# Fitting a nanobody to a CYTH domain

The site on this CYTH domain-containing protein poses a mixed chemical problem. Leucines, prolines and aromatic rings lie alongside glutamates, lysines and exposed backbone, mostly in loops. A binder has to cover the greasy patches without burying polar groups that have no partner.

Target sequence: MLEKEIEVKVLGFEIQDYINMVEKIGAKKISTEEQVNHRFVDAKTEGESYLRLREVDGKGYFTLKERSSSQNARVNSELTTEISEPKTFLEIADKLGIIYTSESKKRIKYVLEDFVFDIDKWSDGVYPFPYMEIEAKSTEALQSIIARLGISEEHISTKSIKELKDSLKSL

Starting nanobody (VHH), 116 residues: QVQLQESGGGLVQAGGSLRLSCVASGRTVRYLLSVWFRQAPGKERKFVAAIEFPLTYYAESVKGRFTISRDNAKNTVHLQMNSLKPEDTAVYYCHSDLSRSPPGYWGKGTQVTVSS

Predicted structure:
Amino acid sequence: MLEKEIEVKVLGFEIQDYINMVEKIGAKKISTEEQVNHRFVDAKTEGESYLRLREVDGKGYFTLKERSSSQNARVNSELTTEISEPKTFLEIADKLGIIYTSESKKRIKYVLEDFVFDIDKWSDGVYPFPYMEIEAKSTEALQSIIARLGISEEHISTKSIKELKDSLKSL
Amino acid sequence: QVQLQESGGGLVQAGGSLRLSCVASGRTVRYLLSVWFRQAPGKERKFVAAIEFPLTYYAESVKGRFTISRDNAKNTVHLQMNSLKPEDTAVYYCHSDLSRSPPGYWGKGTQVTVSS
């Protein structure tokens, strides 16, 4: 099913600060996930979409993510299906010579009303700083929840994790 | 346009210390992320240290010897370099990025030379 995501990143705080922020406004913890994310290289996805297999608790989620940008939020379209045997899926990809990169991430998920808060930490070799993603139904809702959280605009980013990682690489 | 100016480089003996500074000229803007890179002769530019205030991260080769910091009142980023080694010889570049702006800004670099 194709789903629309409207989101921003919050940067510049520690994991416990993000937890305190969302719990203070009444958000409820849903899960803590240890993820392995496999991103597939595809010439058709150079900068506009990407293909990912996410492993969580022995289950796989295969997603086509298509990006649309705006000044105040990231808007994504997602098409996701479950993969019952992700290890076999990767073995098939390997045998076909399909190239992918694999990276580990810890995610703590909170929900309040129609908002989703994902507090993310990649392994240090991938990206050293934690961040929080906020998902909402509209850009107006995003501005409202940012204000409720008391987060100043300097901490808000519309950059992808790839763009954030690139800021740590030499030109 | 904003320009970054590095300073504090120079010639120092092995085991010595230097403090690099990176100052934004023009407007006082608080950068979310600031990064030091270095480039040795004939080599690629490499990551040294980053600050996403107050969070810091270091390349393995400089952990325990270098400290990155930010003076928010002066919009200045520092790199304190202790226990310098000849292998630290390089041009050091400052890079700063805003969370929402176009691609970030680079300085022109400052030379650090560590003699044995």

The structures here are predictions, and every effect on binding comes from a model's assessment of the interface, with nothing measured. Numbering runs sequentially along each chain, without an antibody scheme. Each candidate is made from and compared with the template, the best design so far. Mutated positions belong to the binder, and the residues they touch belong to the target.

## 1. Position 32

In CDR1, L32 rests against the target's L11. What follows from L to F at position 32?

The candidate scores far below the template, with no reliable docking. Both side chains are hydrophobic, so the ring's size or shape is the likely difficulty.

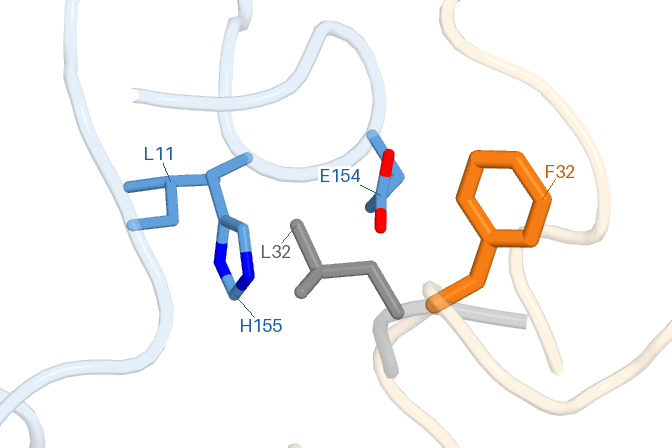
L to F at position 32 near L11, E154 and H155, with the old side chain gray, the new one orange and target residues blue. The close-ups each come from a single predicted structure, whose polar contacts are dashed; only those that persist from model to model count as bonds in the text.

## 2. Positions 97 and 100

In CDR3, D97 forms a salt bridge with K159 and hydrogen-bonds to S167, while R100 pairs with E153 and touches I156. How do D to E at position 97 and R to K at position 100 fare?

Computed binding goes down sharply, and the pose becomes uncertain. The charges are preserved, which suggests that reach or geometry matters at one or both positions.

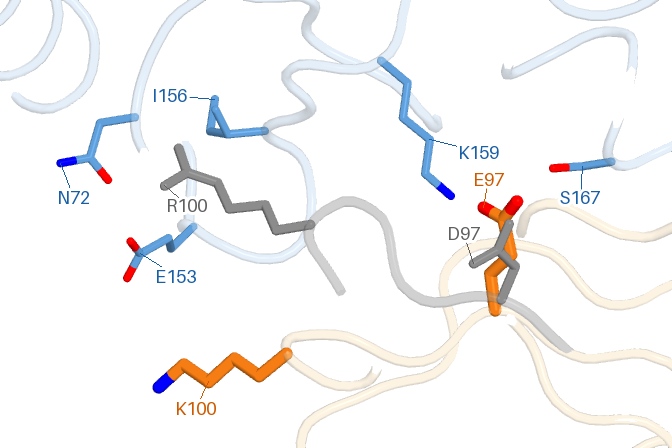
Mutations at 97 and 100 on the template's pose, near E153, I156, K159 and S167.

## 3. Positions 35 and 52

V35 grazes S167 and L168. In CDR2, E52 lies against G12 and F129 and hydrogen-bonds to the G12 backbone. What do V to F at position 35 and E to W at position 52 do?

They give a much poorer predicted binder that cannot be placed with confidence. Either ring could crowd the interface.

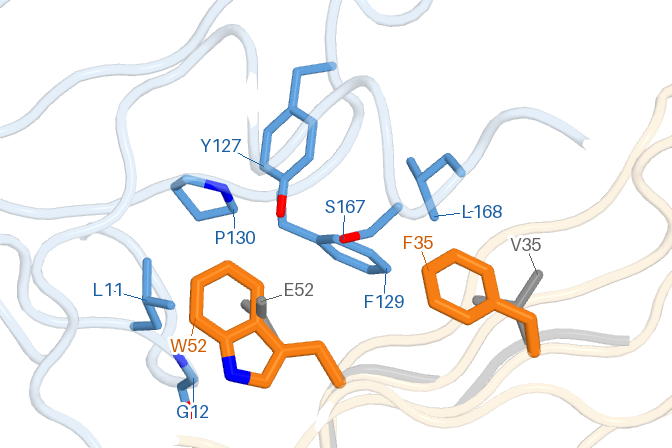
Mutations at 35 and 52 on the template's pose, near G12, F129, S167 and L168.

## 4. Position 53

F53 only brushes G12. Does F to L at position 53 matter?

The modelled interaction gets weaker. Leucine brushes G12 too, so the contacts leave the loss unexplained.

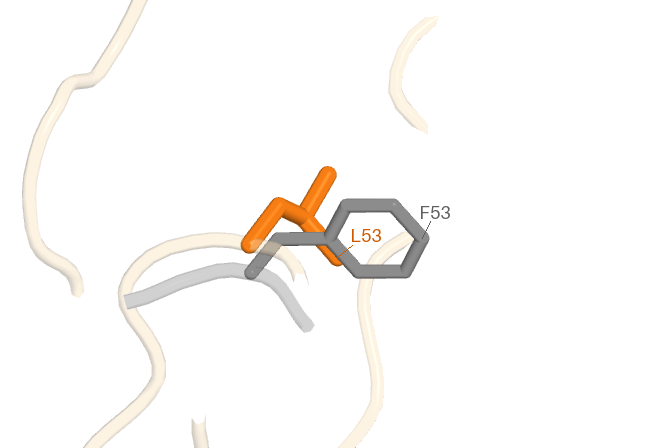
F to L at position 53, with no target residue near enough to draw.

## 5. Positions 55 and 99

L55 lies against E14 and F129. S99 hydrogen-bonds to the E154 backbone and, through its own backbone, to S157. What comes of L to A at position 55 with S to Q at position 99?

The pair scores far below the template and yields no dependable pose. Alanine may leave F129 less covered, or glutamine may be too long beside the target's backbone.

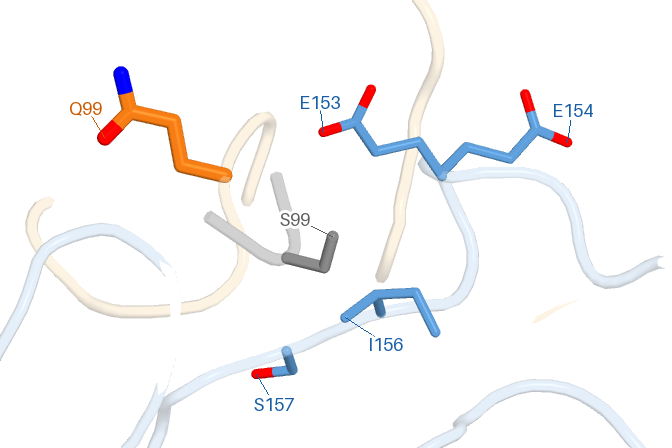
S to Q at position 99 on the template's pose, near E154 and S157.

## 6. Positions 100 and 101

R100 has its salt bridge to E153 and contact with I156, while S101 skims K159. What about R to L at position 100 and S to K at position 101?

Computed binding is essentially unchanged, and the template stays. L100 touches T158 instead, and K101 finds no lasting partner. The E153 salt bridge appears dispensable, at least in this combination.

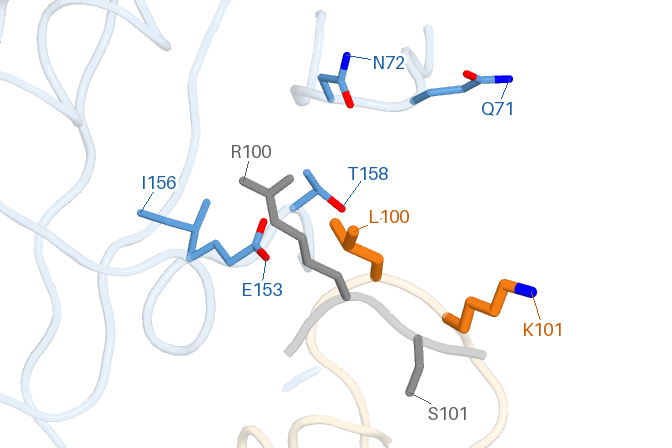
Mutations at 100 and 101, near E153, I156 and T158.

## 7. Positions 32 and 57

L32 meets L11, and Y57 rests on P128 and F129. How does the model treat L to Y at position 32 with Y to M at position 57?

The modelled interaction gets much weaker, with no trustworthy pose. A ring at 32 is already costly alone in candidate 1, so tyrosine may suffice to explain this.

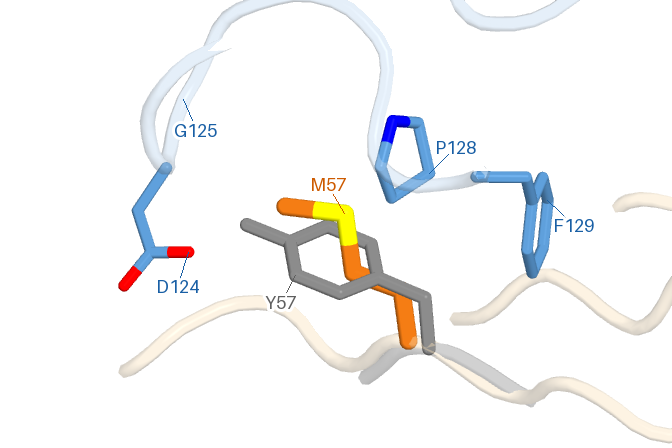
Y to M at position 57, near P128 and F129.

## 8. Positions 57 and 98

Y57 covers P128 and F129, and the backbone of L98 hydrogen-bonds to K159. What is the effect of Y to F at position 57 and L to Q at position 98?

This is a far poorer predicted binder, and its placement is unresolved. The contacts offer no clear cause, since phenylalanine retains the ring and glutamine the backbone groups.

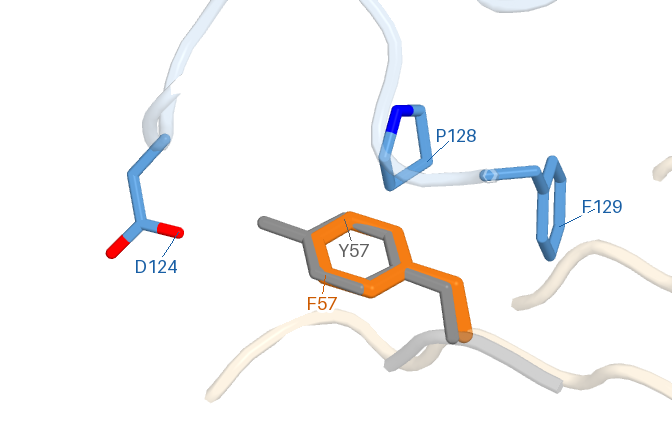
Y to F at position 57, near D124, P128 and F129.

## 9. Positions 52 and 100

E52 reaches the G12 backbone and F129, while R100 pairs with E153. Where do E to D at position 52 and R to K at position 100 lead?

Computed binding goes down steeply, without a reliable pose. Aspartate may fall short of G12 and leave a stranded charge, though K100, shared with candidate 2, could also be responsible.

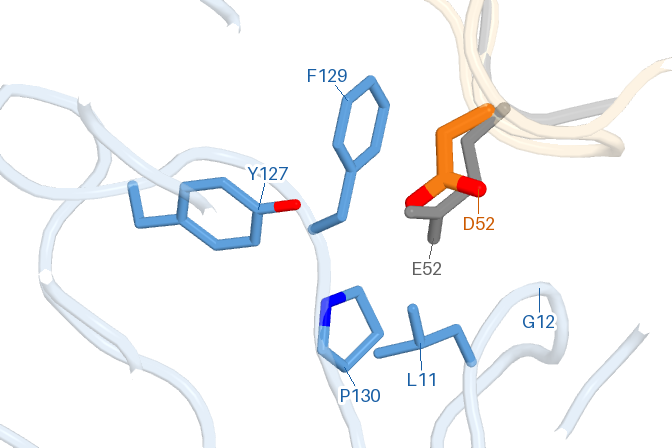
E to D at position 52 on the template's pose, near L11, G12 and F129.

## 10. Position 99

S99 hydrogen-bonds to the E154 backbone and to S157. What happens with S to A at position 99?

The candidate scores far above the template and replaces it. A99 gives up the bond to E154, keeps the backbone bond to S157 and nestles against H155. A methyl group probably fits this spot without the cost of stripping water from a hydroxyl.

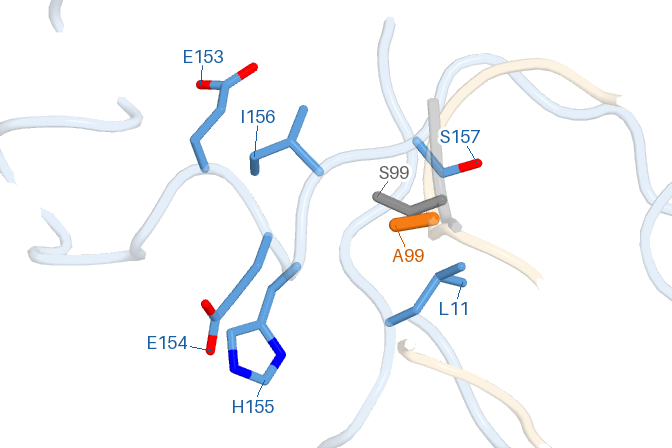
S to A at position 99, near E154, H155 and S157.

## 11. Positions 52 and 57

E52 contacts G12 and F129, and Y57 contacts P128 and F129. How do E to M at position 52 and Y to D at position 57 compare?

The modelled interaction gets stronger, and both mutations enter the template. M52 loses the hydrogen bond to G12 but touches L11 as well as G12 and F129. D57 keeps tyrosine's partners, while R100 loses a bond to the target's Q71 backbone. Flexible, uncharged methionine plausibly suits this greasy patch, although neither mutation is tested alone.

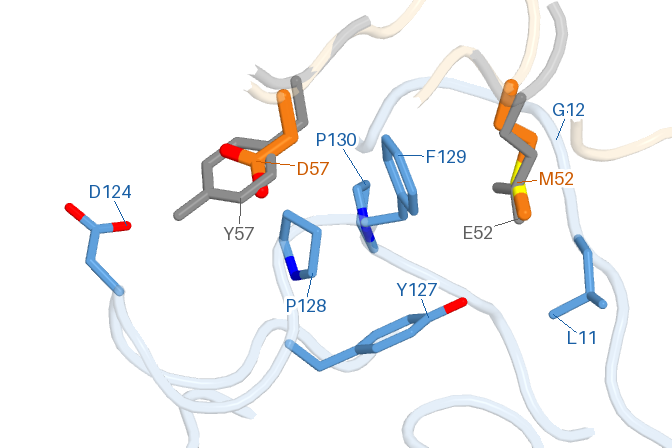
Mutations at 52 and 57, near L11, G12, P128 and F129.

## 12. Positions 55 and 97

L55 now touches E14, F129 and P130, and D97 still engages K159 and S167. What results from L to D at position 55 and D to T at position 97?

Computed binding goes down heavily, and no convincing pose emerges. Aspartate at 55 might be repelled by E14, and threonine at 97 cannot form a salt bridge.

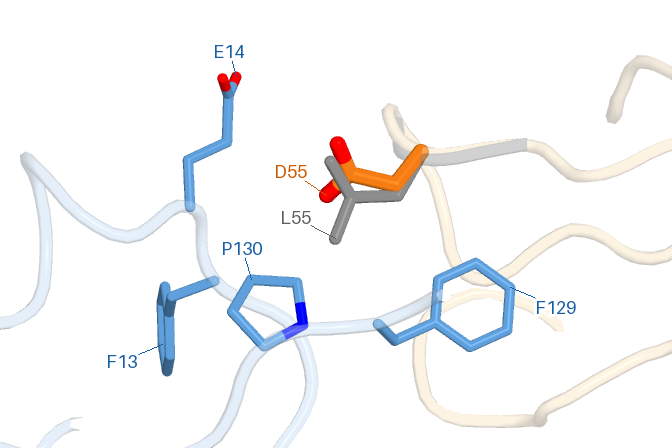
L to D at position 55 on the template's pose, near E14, F129 and P130.

## 13. Positions 33 and 98

L33 sits against L168, and L98 bonds to K159 through its backbone. What do L to F at position 33 and L to I at position 98 bring?

The result scores far below the template. F33 touches both S167 and L168, and I98 keeps the backbone bond, but the binder's D97 loses its hydrogen bond to S167. The ring may gain its contact by displacing that polar one.

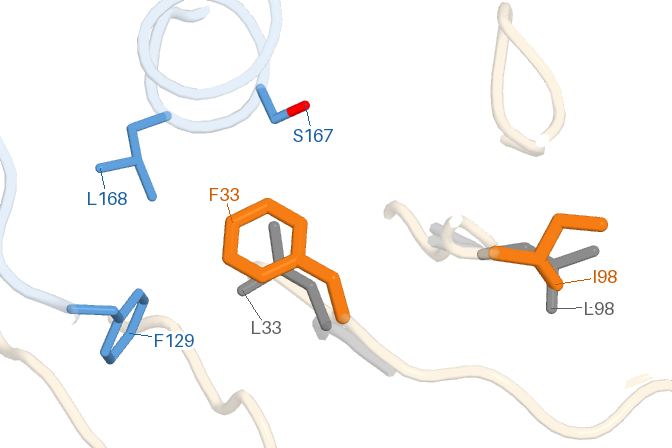
Mutations at 33 and 98, with F129, S167 and L168.

## 14. Positions 50 and 52

A50 touches F129, and M52 spans L11, G12 and F129. How does A to D at position 50 combine with M to W at position 52?

The candidate is a much poorer predicted binder, with uncertain docking. Burying a charge against F129 could be costly, and tryptophan, also present in candidate 3, may be too bulky.

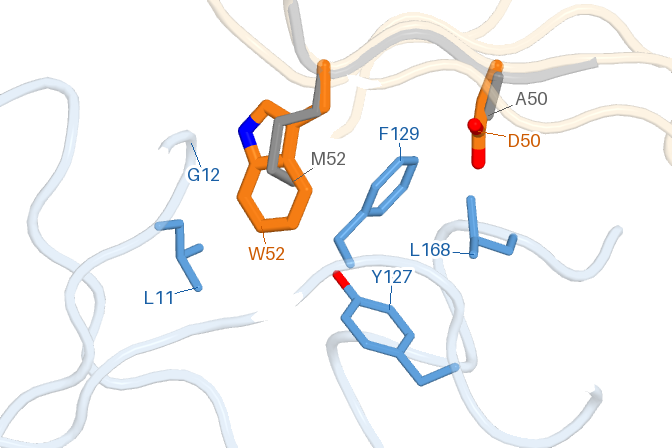
Mutations at 50 and 52 on the template's pose, near L11, G12 and F129.

## 15. Positions 33 and 97

L33 contacts L168, while D97 pairs with K159 and S167. What follows L to S at position 33 and D to Q at position 97?

The modelled interaction gets far weaker, and the model settles on no firm pose. Serine offers L168 little hydrophobic surface and glutamine has no charge, so either could contribute.

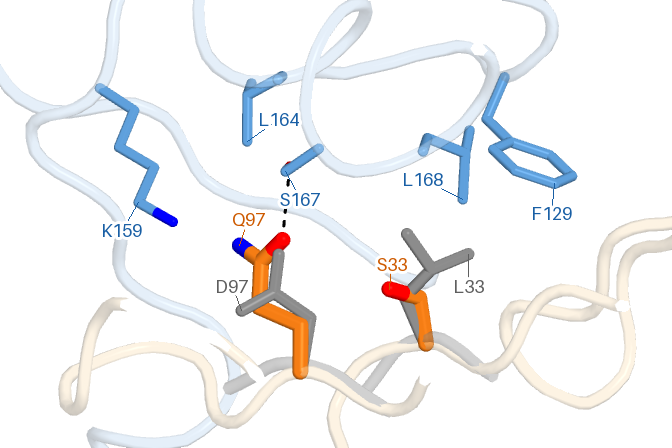
Mutations at 33 and 97, near K159, S167 and L168.

## 16. Positions 30 and 33

R30 forms a salt bridge with E154, and L33 leans on L168. How do R to K at position 30 and L to I at position 33 perform?

Computed binding goes down. K30 keeps the salt bridge, and I33 touches F129 as well as L168, but the binder's L55 loses P130. Isoleucine's branching may shift the packing, though lysine's share is unknown.

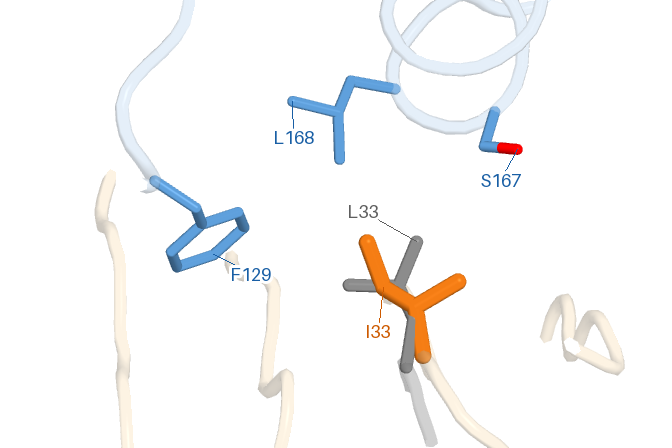
L to I at position 33, near F129, S167 and L168.

## 17. Positions 54 and 103

P54 grazes E14, and P103 has no persistent target contact. What changes with P to G at position 54 and P to D at position 103?

This is a better predicted binder, and it becomes the template. Neither new residue holds a steady contact. Elsewhere, the binder's L33 gains S167, and its F53 settles against G12 and E154. L55 loses P130, and the backbone bonds from L98 to K159 and A99 to S157 disappear. Removing one or both prolines may let the loops reseat.

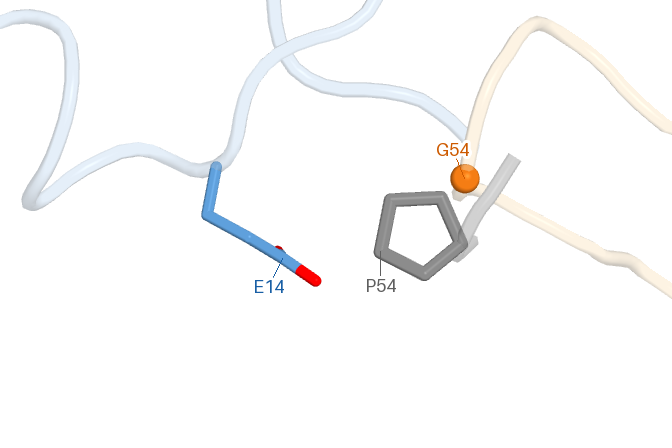
P to G at position 54, near E14.

## 18. Positions 33 and 97

L33 now touches S167 and L168, and D97 hydrogen-bonds to S167. What is the effect of L to I at position 33 with D to I at position 97?

The candidate scores far below the template. I33 shifts to F129, and I97 meets L168 in place of bonding to S167. The binder's R30 and A99 also lose their salt bridge and packing, respectively, with E154. The new hydrophobic contacts apparently cannot make up for these losses.

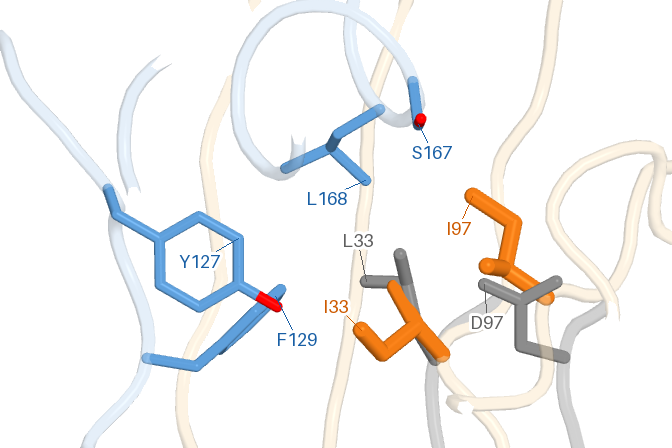
Mutations at 33 and 97, with the old binder laid onto the new pose, near F129, S167 and L168.

## What this target wants

Candidate 17 is the best overall, carrying M52, G54, D57, A99 and D103. It scores far above the starting design, and its interface is predicted with confidence.

Final sequence: QVQLQESGGGLVQAGGSLRLSCVASGRTVRYLLSVWFRQAPGKERKFVAAIMFGLTDYAESVKGRFTISRDNAKNTVHLQMNSLKPEDTAVYYCHSDLARSPDGYWGKGTQVTVSS

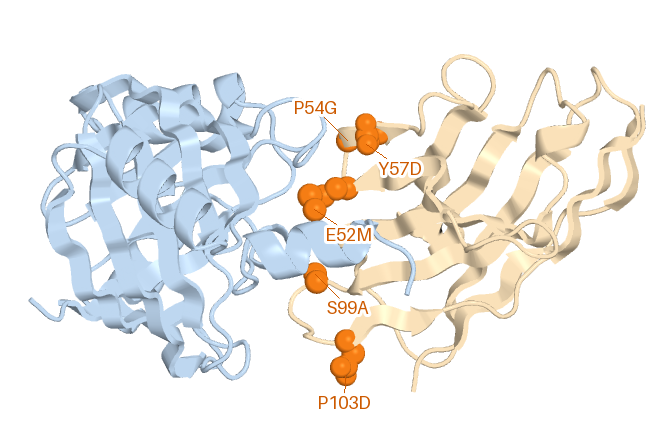
The final complex, with the target pale blue, the binder pale orange and side chains that differ from the start as orange spheres.

The predictions favor hydrophobic side chains of moderate size over the target's L11, F129 and L168, supplied by the binder's L32, L33, M52 and L55. They also favor phenylalanine at 53, against G12, E154 and H155, and a small nonpolar residue at 99, where alanine gives the only gain traced to a single mutation. Position 57 can touch P128 and F129 without a ring.

The polar anchors in the model are R30 to the target's E154 and D97 to its S167. Framework residues F37 and R45, never varied, hold the target's L168 to S170. Position 100 looks more forgiving, and replacing the prolines at 54 and 103 together is favored.

The predictions argue against a ring at 32. On weaker evidence from paired mutations, they also discourage replacing L33 or D97, putting tryptophan at 52, and placing aspartate at 50, 52 or 55.